# Edits to an antibody Fv directed at a Nitrososphaeria ABM domain protein

Target, an ABM domain-containing protein from Nitrososphaeria: MKKNLTHIRFVKHNRVYYQKQAKRAEAVKLLLEFFSRIEGKVKGMRGYAIMDGIEDQEYESIILTFWENKEDMDTFYKPDNKLLTDLVERLKPLFEQMPRRESYSMIEFKV

Starting Fv: VH: QVQLQESGPGLVAPSQSLSITCTVSGFSRTRYDDNWVRQPPGKGLEWLGMIQDNGRTAYNSALKSRLSISKDNSKSQVFLKMNSLHTDDTARYYCARFASFKKRYWGQGTTLTVSS VL: DIVLTQSPASLSASVGETVTITCRASGNIVGFLAWYQQKQGKSPQLLVYYENKLADGVPSRFSGSGSGTQYSLKINSLQPEDFGSYYCQHLDDGRLTFGGGTKLEIK

Folding the sequences together gives this model.
Amino acid sequence: MKKNLTHIRFVKHNRVYYQKQAKRAEAVKLLLEFFSRIEGKVKGMRGYAIMDGIEDQEYESIILTFWENKEDMDTFYKPDNKLLTDLVERLKPLFEQMPRRESYSMIEFKV
Amino acid sequence: QVQLQESGPGLVAPSQSLSITCTVSGFSRTRYDDNWVRQPPGKGLEWLGMIQDNGRTAYNSALKSRLSISKDNSKSQVFLKMNSLHTDDTARYYCARFASFKKRYWGQGTTLTVSS
Amino acid sequence: DIVLTQSPASLSASVGETVTITCRASGNIVGFLAWYQQKQGKSPQLLVYYENKLADGVPSRFSGSGSGTQYSLKINSLQPEDFGSYYCQHLDDGRLTFGGGTKLEIK
């Protein structure tokens, strides 16, 4: 029987651009610390993935956050969410360009 | 050195369409946003929209129904199209490439006059 | 959508004075606020990015500050070449928002 991740219905896709490899490594460390600290403490968040770009994307990362419902996802990404905005302020010196955020509905997630 | 040059029709009658071309030279980065910004005579700057290196677009919501931004990477050109012109669309039109927060390149702009 | 309201809309000052231009956001914003100078007949020129970082070649008499909903551009010891219009600008997910502008005239 296939185990569906039916608890995940929405995904926030964050593409982040860094100045160079060392800045990406520094940012990934901050992201790992952040997600470890908030694990299990954000309403509606079901998981996350942090992916470094390879080949032509070596100065980029993608951060996915996985959500049960859209309302909780939208609340987390509001500009007045200090938990997230404090992280962004720490990452901001490492960015080459403005991060890009996109929202998706999950059709299927299979492992 | 990076240069942006706008070229457009100069004078257009109401109800017709505008097409402006921005030609970019001397640029070597692969990630950037290309913006269109206009400025009516004696007034402030108004963002019209942008297109990214990968072709994604975003538009000023008040103008979205009349705007189309596209590009031709082989010619290093970005295009602005605006339909259903009225005299309020008279302005100087700029293109601007944002390569980073610190590196922002502007063209000199081209004037559009909408008049019968 | 965030609206940026600049004040004053116009300002007259003498050479050597210190002036401050303000930019108020209609809601809390996080980072990525810039200031531009535009001289008559010219393209906008970046003065400040990241709220308080000077762009290359910008004299140290310019400074930016602020956070949340309140931002300021300060010009110390005003010089004749500082005439023109000033705009705050917010960048959010590729979208630009400009303040209404402040016209600075010499007295």

The site centred on the target's Phe95–Pro99 loop and the following strand residues Arg100, Arg101 and Glu102. VH also reached Tyr17 and Glu60, while VL met Pro79, Asp80 and the helix bearing Lys92. Numbering is sequential along each chain; binder residues are marked VH or VL, and unmarked residues belong to the target. All structures and binding effects described here were computed, not measured.

## Trial 1

VH Phe101Ile improved predicted binding and was kept in the parent, the best design so far. In CDR-H3, phenylalanine had rested against Phe95, Gln97 and Met98. Isoleucine retained the last two contacts and added a backbone-to-backbone hydrogen bond with Glu96, suggesting that a smaller hydrophobic side chain let the loops pair more closely.

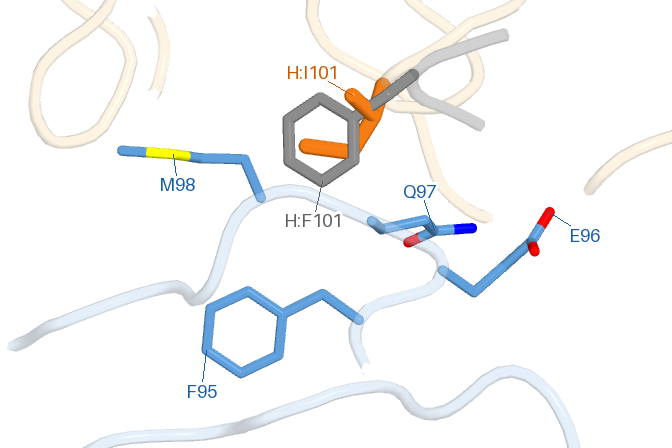
VH Phe101Ile beside Phe95, Glu96, Gln97 and Met98, with the old side chain gray, the new one orange and target residues blue. Here and below, any dashes link polar atoms that lie close in one sampled model; only those that persist from model to model count as bonds in the text.

## Trial 2

VH Arg29Phe, VH Thr30Lys, VH Thr57Ile and VL Asn28Leu together outperformed the parent in silico and were carried forward. VH Lys30 hydrogen-bonded to the Asp56 backbone, and VL Leu28 turned a glancing contact with Asp80 into packing. These gains may have outweighed losing the VH Arg29 salt bridge to Glu96 and the VL Asp93 bond to the Arg101 backbone. VH position 57 made no lasting contact either way.

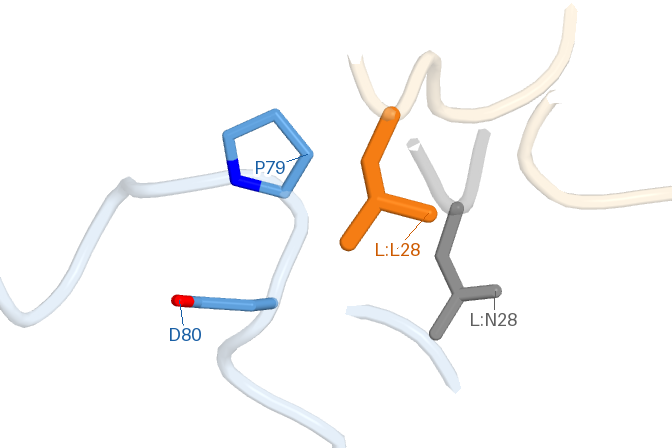
VL Asn28Leu beside Pro79 and Asp80.

## Trial 3

VH Arg31Gly with VH Arg104His was predicted to be helpful, and both were retained. In CDR-H1, arginine had engaged Tyr17, Glu60 and Gln97; glycine instead made a backbone hydrogen bond to Arg100. Neighbouring VH Lys30 took over the Glu60 salt bridge and the Gln97 bond, which probably made the arginine dispensable. VH position 104 stayed out of steady contact.

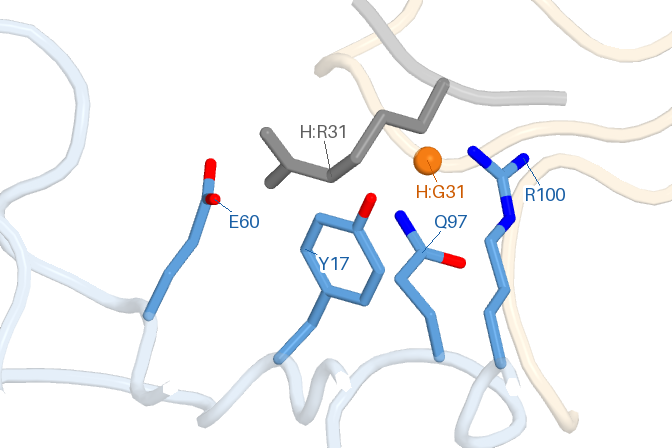
VH Arg31Gly with Tyr17, Glu60, Gln97 and Arg100.

## Trial 4

Combining VH Asp33Phe and VL Leu91Ser greatly reduced predicted binding, so the parent stood. The VH edit exchanged a salt bridge with Arg100 for packing against Met98, while serine in CDR-L3 touched Met98 as leucine had. Losing the charge pair may have been costly in this setting, but neither edit was tested alone.

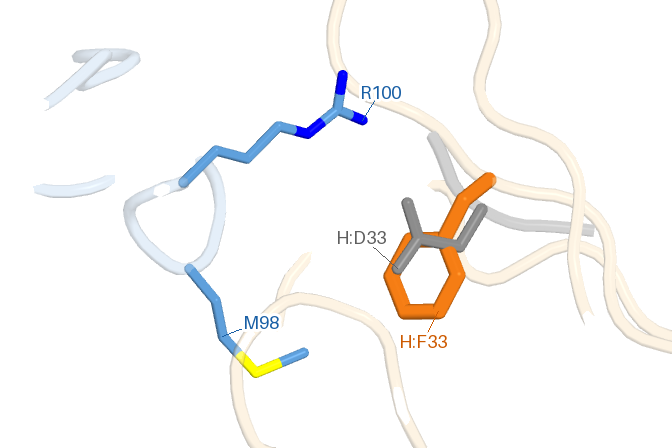
VH Asp33Phe beside Met98 and Arg100.

## Trial 5

VH Gly31Asp, VH Ser100Asp, VL Leu28Ile and VL Asp93Gly underperformed severely in silico and were dropped. The original residues had contacted Arg100, Glu96, Gln97, Asp80 and, faintly, Arg101. The variant could not be placed reliably on the target, so repulsion between the new aspartates and Glu60 or Glu96 remained a conjecture.

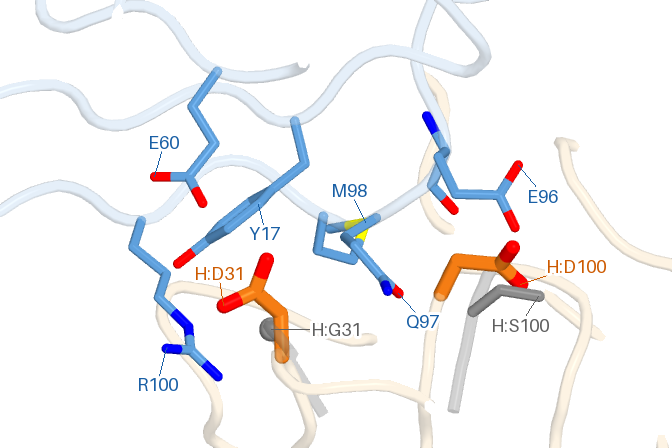
VH Gly31Asp and VH Ser100Asp laid onto the parent's pose, near Glu60, Glu96, Gln97 and Arg100.

## Trial 6

VH Ala58Ser with VL Leu91Ser improved predicted binding, giving a new parent. VH position 58 had no steady target partner before or after. VL Ser91 only grazed Met98, but nearby VL Asp93 now lay against Arg100 and regained its bond to the Arg101 backbone. Removing bulk may have let CDR-L3 settle along the strand.

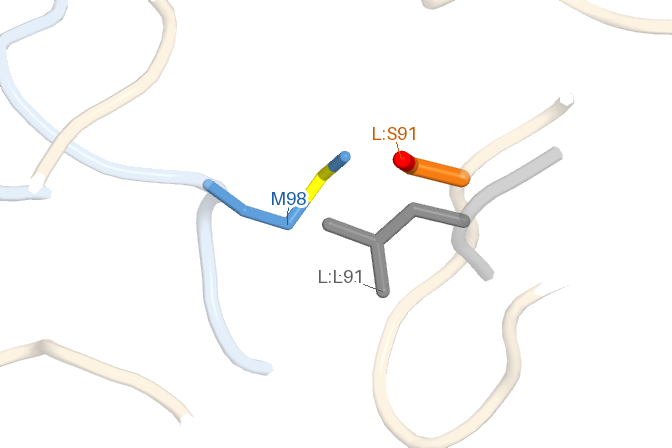
VL Leu91Ser beside Met98.

## Trial 7

VH Asp33Phe, VL Tyr50Gln and VL Gly94Thr were jointly predicted to be helpful and were adopted. VH Phe33 gave up the Arg100 salt bridge but packed against both Met98 and Arg100, whose side chains suit an aromatic face. VL Gln50 kept tyrosine's bond to the Lys92 backbone without its packing, VL position 94 remained unengaged, and VH Arg56 gained a bond to the Arg101 backbone. Both edits from trial 4 were now present, so their effect apparently depended on the surrounding residues.

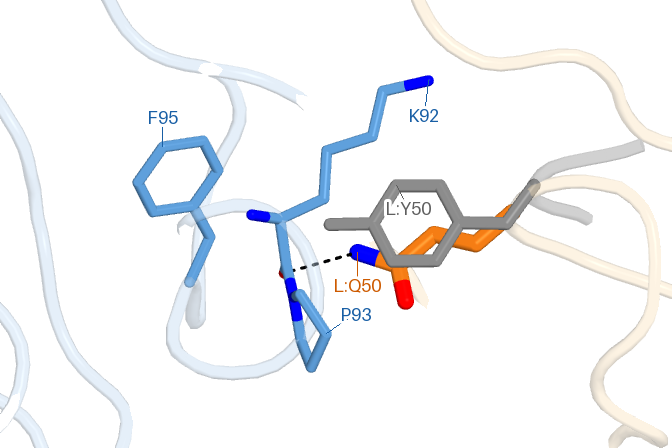
VL Tyr50Gln with Lys92, Pro93 and Phe95.

## Trial 8

VL Glu51Met left predicted binding essentially unchanged and was not adopted. The CDR-L2 glutamate had paired with Lys92 while sitting near the like-charged Glu89. Methionine engaged neither, and VL Val30 gained a backbone bond to Lys92. Lost attraction and relieved repulsion may have roughly cancelled.

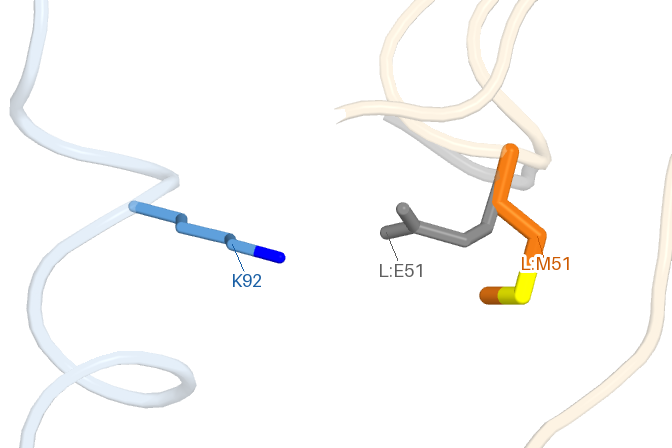
VL Glu51Met beside Lys92.

## Trial 9

VL Ser91Pro was predicted to be harmful and was discarded. Proline met Met98 more fully than serine had, but VH Phe33 lost its packing against Met98 and Arg100. A local gain in one chain seemed to cost more in the other.

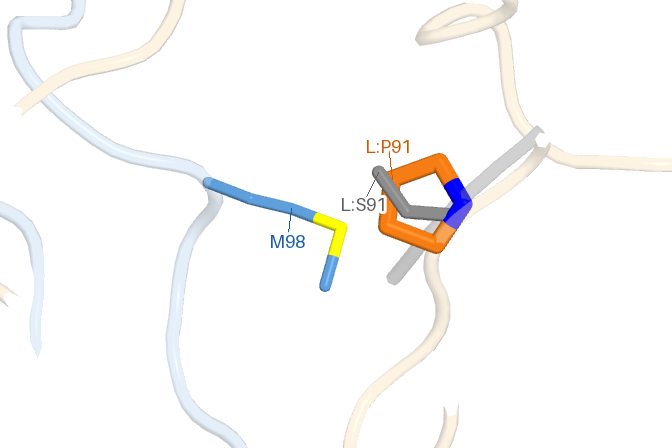
VL Ser91Pro beside Met98.

## Trial 10

The reversion VH Gly31Arg was predicted to be harmless but no better, and the parent stayed. Arginine recovered Tyr17, Glu60 and Gln97, while VH Lys30 surrendered its bonds to the latter two and CDR-H1 lost its backbone bonds to Arg100. The loop appeared to have two comparable arrangements, each offering Glu60 a positive charge.

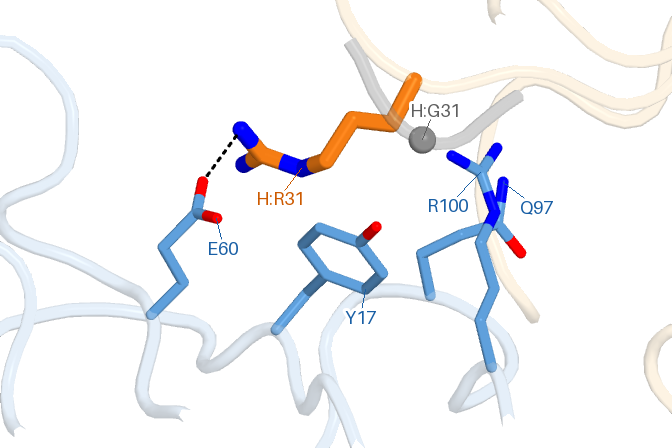
VH Gly31Arg with Tyr17, Glu60, Gln97 and Arg100.

## Trial 11

With VH Ser100Asn and VL Asp93Asn, predicted binding was sharply reduced, and neither was kept. VH Asn100 added a hydrogen bond to Glu96. VL Asn93, however, only skimmed the strand that aspartate had held, while VH Phe33 lost its packing and VH Gln52 its bond to Arg100. A negative charge may have helped seat VL beside the two target arginines, although the paired edits left the cause uncertain.

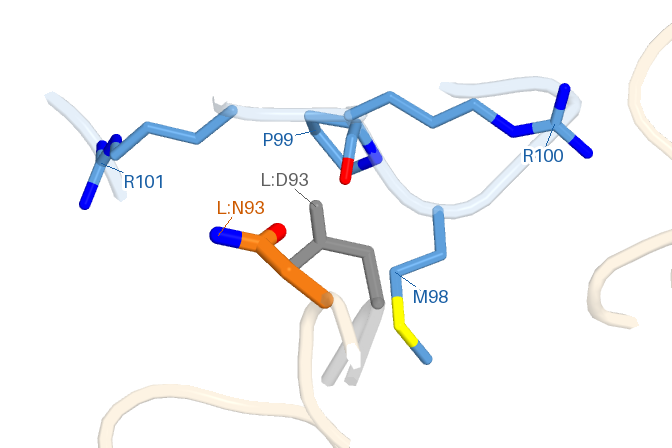
VL Asp93Asn along Met98, Pro99, Arg100 and Arg101.

## Trial 12

VH Gly31Asn with VL Val30Ala roughly matched the parent in silico and was set aside. Asparagine touched Tyr17 and hydrogen-bonded to Glu60 and Gln97, while the CDR-H1 backbone released Arg100, much as in trial 10. Alanine preserved valine's contact with Pro79.

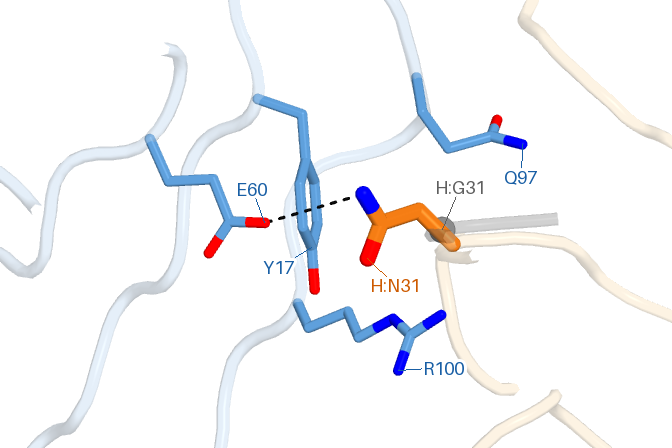
VH Gly31Asn with Tyr17, Glu60, Gln97 and Arg100.

## Trial 13

VH Ser100Phe plus VL Glu51Val underperformed in silico and was rejected. Phenylalanine lay against Glu96 as serine had, and valine forfeited the Lys92 salt bridge. CDR-H1 also lost bonds to Glu60 and Arg100. Because trial 8 had tolerated losing the Lys92 bridge, the bulky ring was the likelier cause.

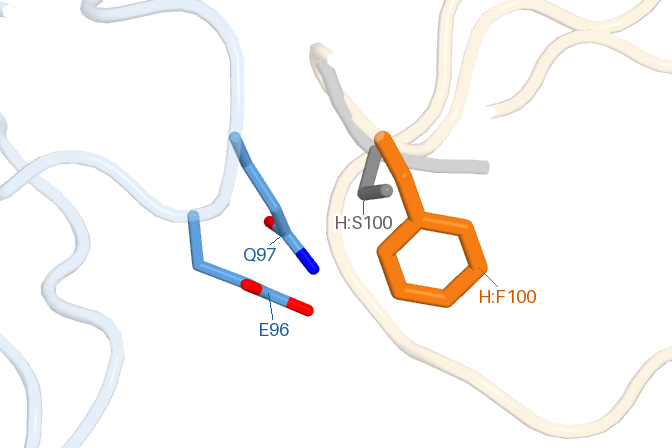
VH Ser100Phe beside Glu96 and Gln97.

## Trial 14

VH Ile101Tyr and VL Ser91Tyr together reduced predicted binding and were not retained. The VH tyrosine added hydrogen bonds to Gln19 and the Phe95 backbone but lost isoleucine's packing against Gln97. The VL tyrosine replaced a faint Met98 contact with a bond to Gln97. These contacts did not explain the decline, though two large rings may have crowded the target loop.

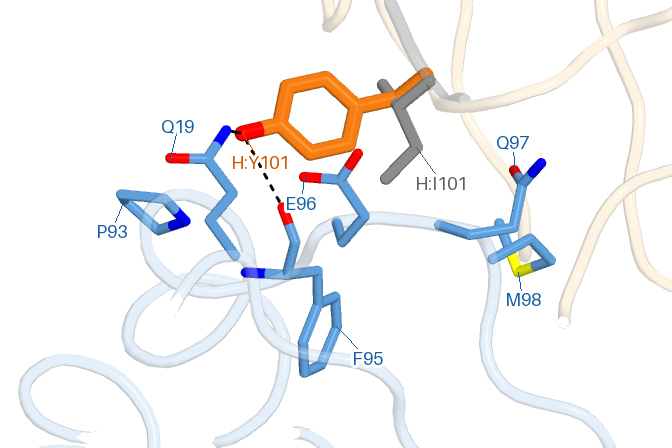
VH Ile101Tyr with Gln19, Pro93 and Phe95 through Met98.

## Trial 15

Two reversions, VH Gly31Arg and VL Leu28Asn, were jointly predicted to be harmful and were dropped. Arginine rearranged the CDR-H1 contacts much as before. VL Asn28 bonded to the Pro79 backbone but lost leucine's packing against Asp80. Since the arginine alone had been neutral, the comparison pointed to the VL edit, perhaps because leucine covered this loop better.

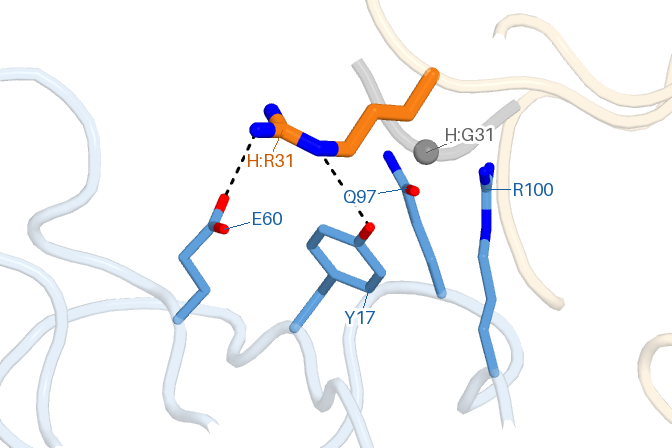
VH Gly31Arg near Tyr17, Glu60, Gln97 and Arg100.

## Trial 16

VH Gln52Glu with VH Arg56Lys underperformed by a wide margin in silico, leaving the parent in place. In CDR-H2, glutamate formed salt bridges with Arg15 and Arg100, but VH Asp53 and VH Tyr32 lost their bonds to Arg100. Lysine kept the Glu102 salt bridge without arginine's bond to the Arg101 backbone. The new charge pairs seemingly displaced a better-fitting network.

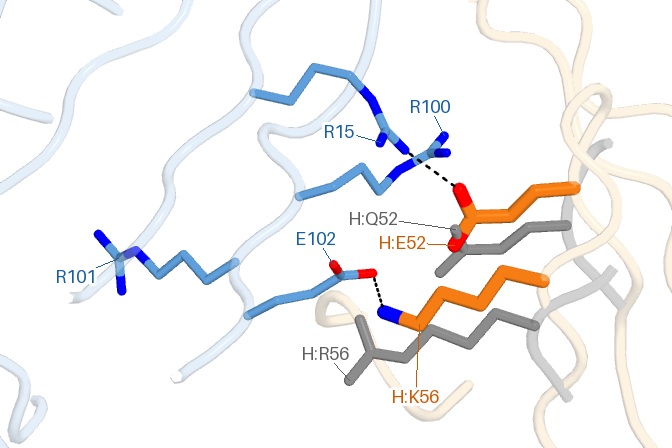
VH Gln52Glu and VH Arg56Lys with Arg15, Arg100, Arg101 and Glu102.

## Trial 17

VH Ile101Thr reduced predicted binding and was discarded. Threonine preserved the backbone pairing with Glu96 and the Gln97 contact, but no longer packed against Phe95 or Glu96. Both side chains are β-branched, so the loss probably reflected threonine's smaller nonpolar surface.

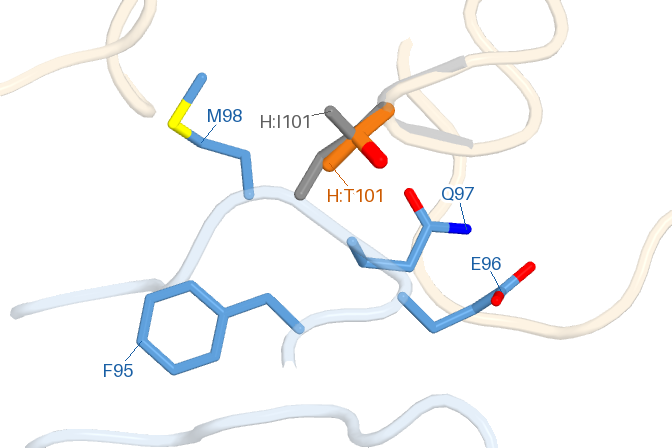
VH Ile101Thr beside Phe95, Glu96, Gln97 and Met98.

## Trial 18

VL Gly31Arg with VL Glu51Asp was predicted to be very harmful and was rejected. Aspartate reproduced glutamate's contacts with Lys92 and Glu89. In CDR-L1, arginine abandoned glycine's backbone bond to Lys92 and reached the Pro99 backbone, bringing its charge close to Arg101. That repulsion and the lost bond were plausible causes.

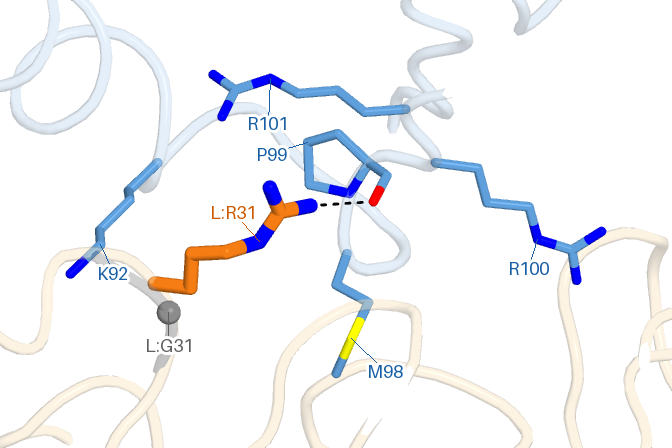
VL Gly31Arg with Lys92 and Met98 through Arg101.

## The final design and what the target wanted

The best design came from trial 7 and far outperformed the starting Fv in silico, with a confidently modelled interface.

Final Fv: VH: QVQLQESGPGLVAPSQSLSITCTVSGFSFKGYFDNWVRQPPGKGLEWLGMIQDNGRISYNSALKSRLSISKDNSKSQVFLKMNSLHTDDTARYYCARFASIKKHYWGQGTTLTVSS VL: DIVLTQSPASLSASVGETVTITCRASGLIVGFLAWYQQKQGKSPQLLVYQENKLADGVPSRFSGSGSGTQYSLKINSLQPEDFGSYYCQHSDDTRLTFGGGTKLEIK

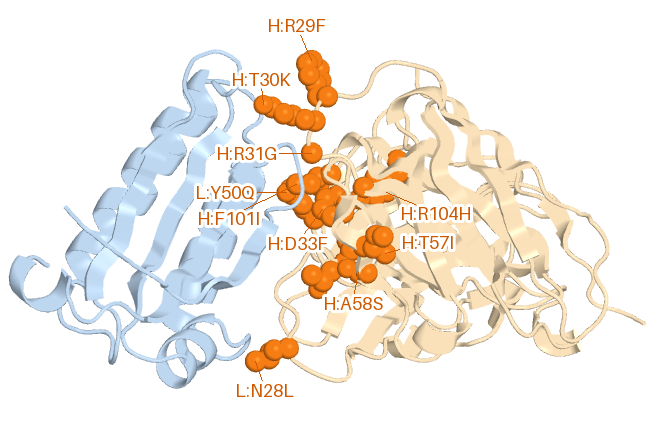
The final complex, with the target pale blue, the binder pale orange and side chains that differ from the start as orange spheres.

The predictions favored a binder that followed the target's backbone from Glu96 to Arg101. At the loop, they preferred a medium-sized aliphatic residue at VH 101 and small serines at VH 100 and VL 91, with VL Phe32 covering Phe95, Met98 and Pro99. At the strand, VH Phe33, neutral VH Gln52 and acidic VH Asp53 surrounded Arg100, while VH Arg56 and VL Asp93 held the Arg101 backbone. At the edges, the favored pattern was a CDR-H1 partner for Glu60, leucine at VL 28 and glycine at VL 31.

VH 31 tolerated glycine, arginine or asparagine, and the VL 51 salt bridge was dispensable. The predictions argued against threonine at VH 101 and proline at VL 91. Combined edits also cautioned against extra bulk along the target loop, positive charge near Arg101, removing the acid at VL 93, and adding salt bridges at the expense of the network around Arg100.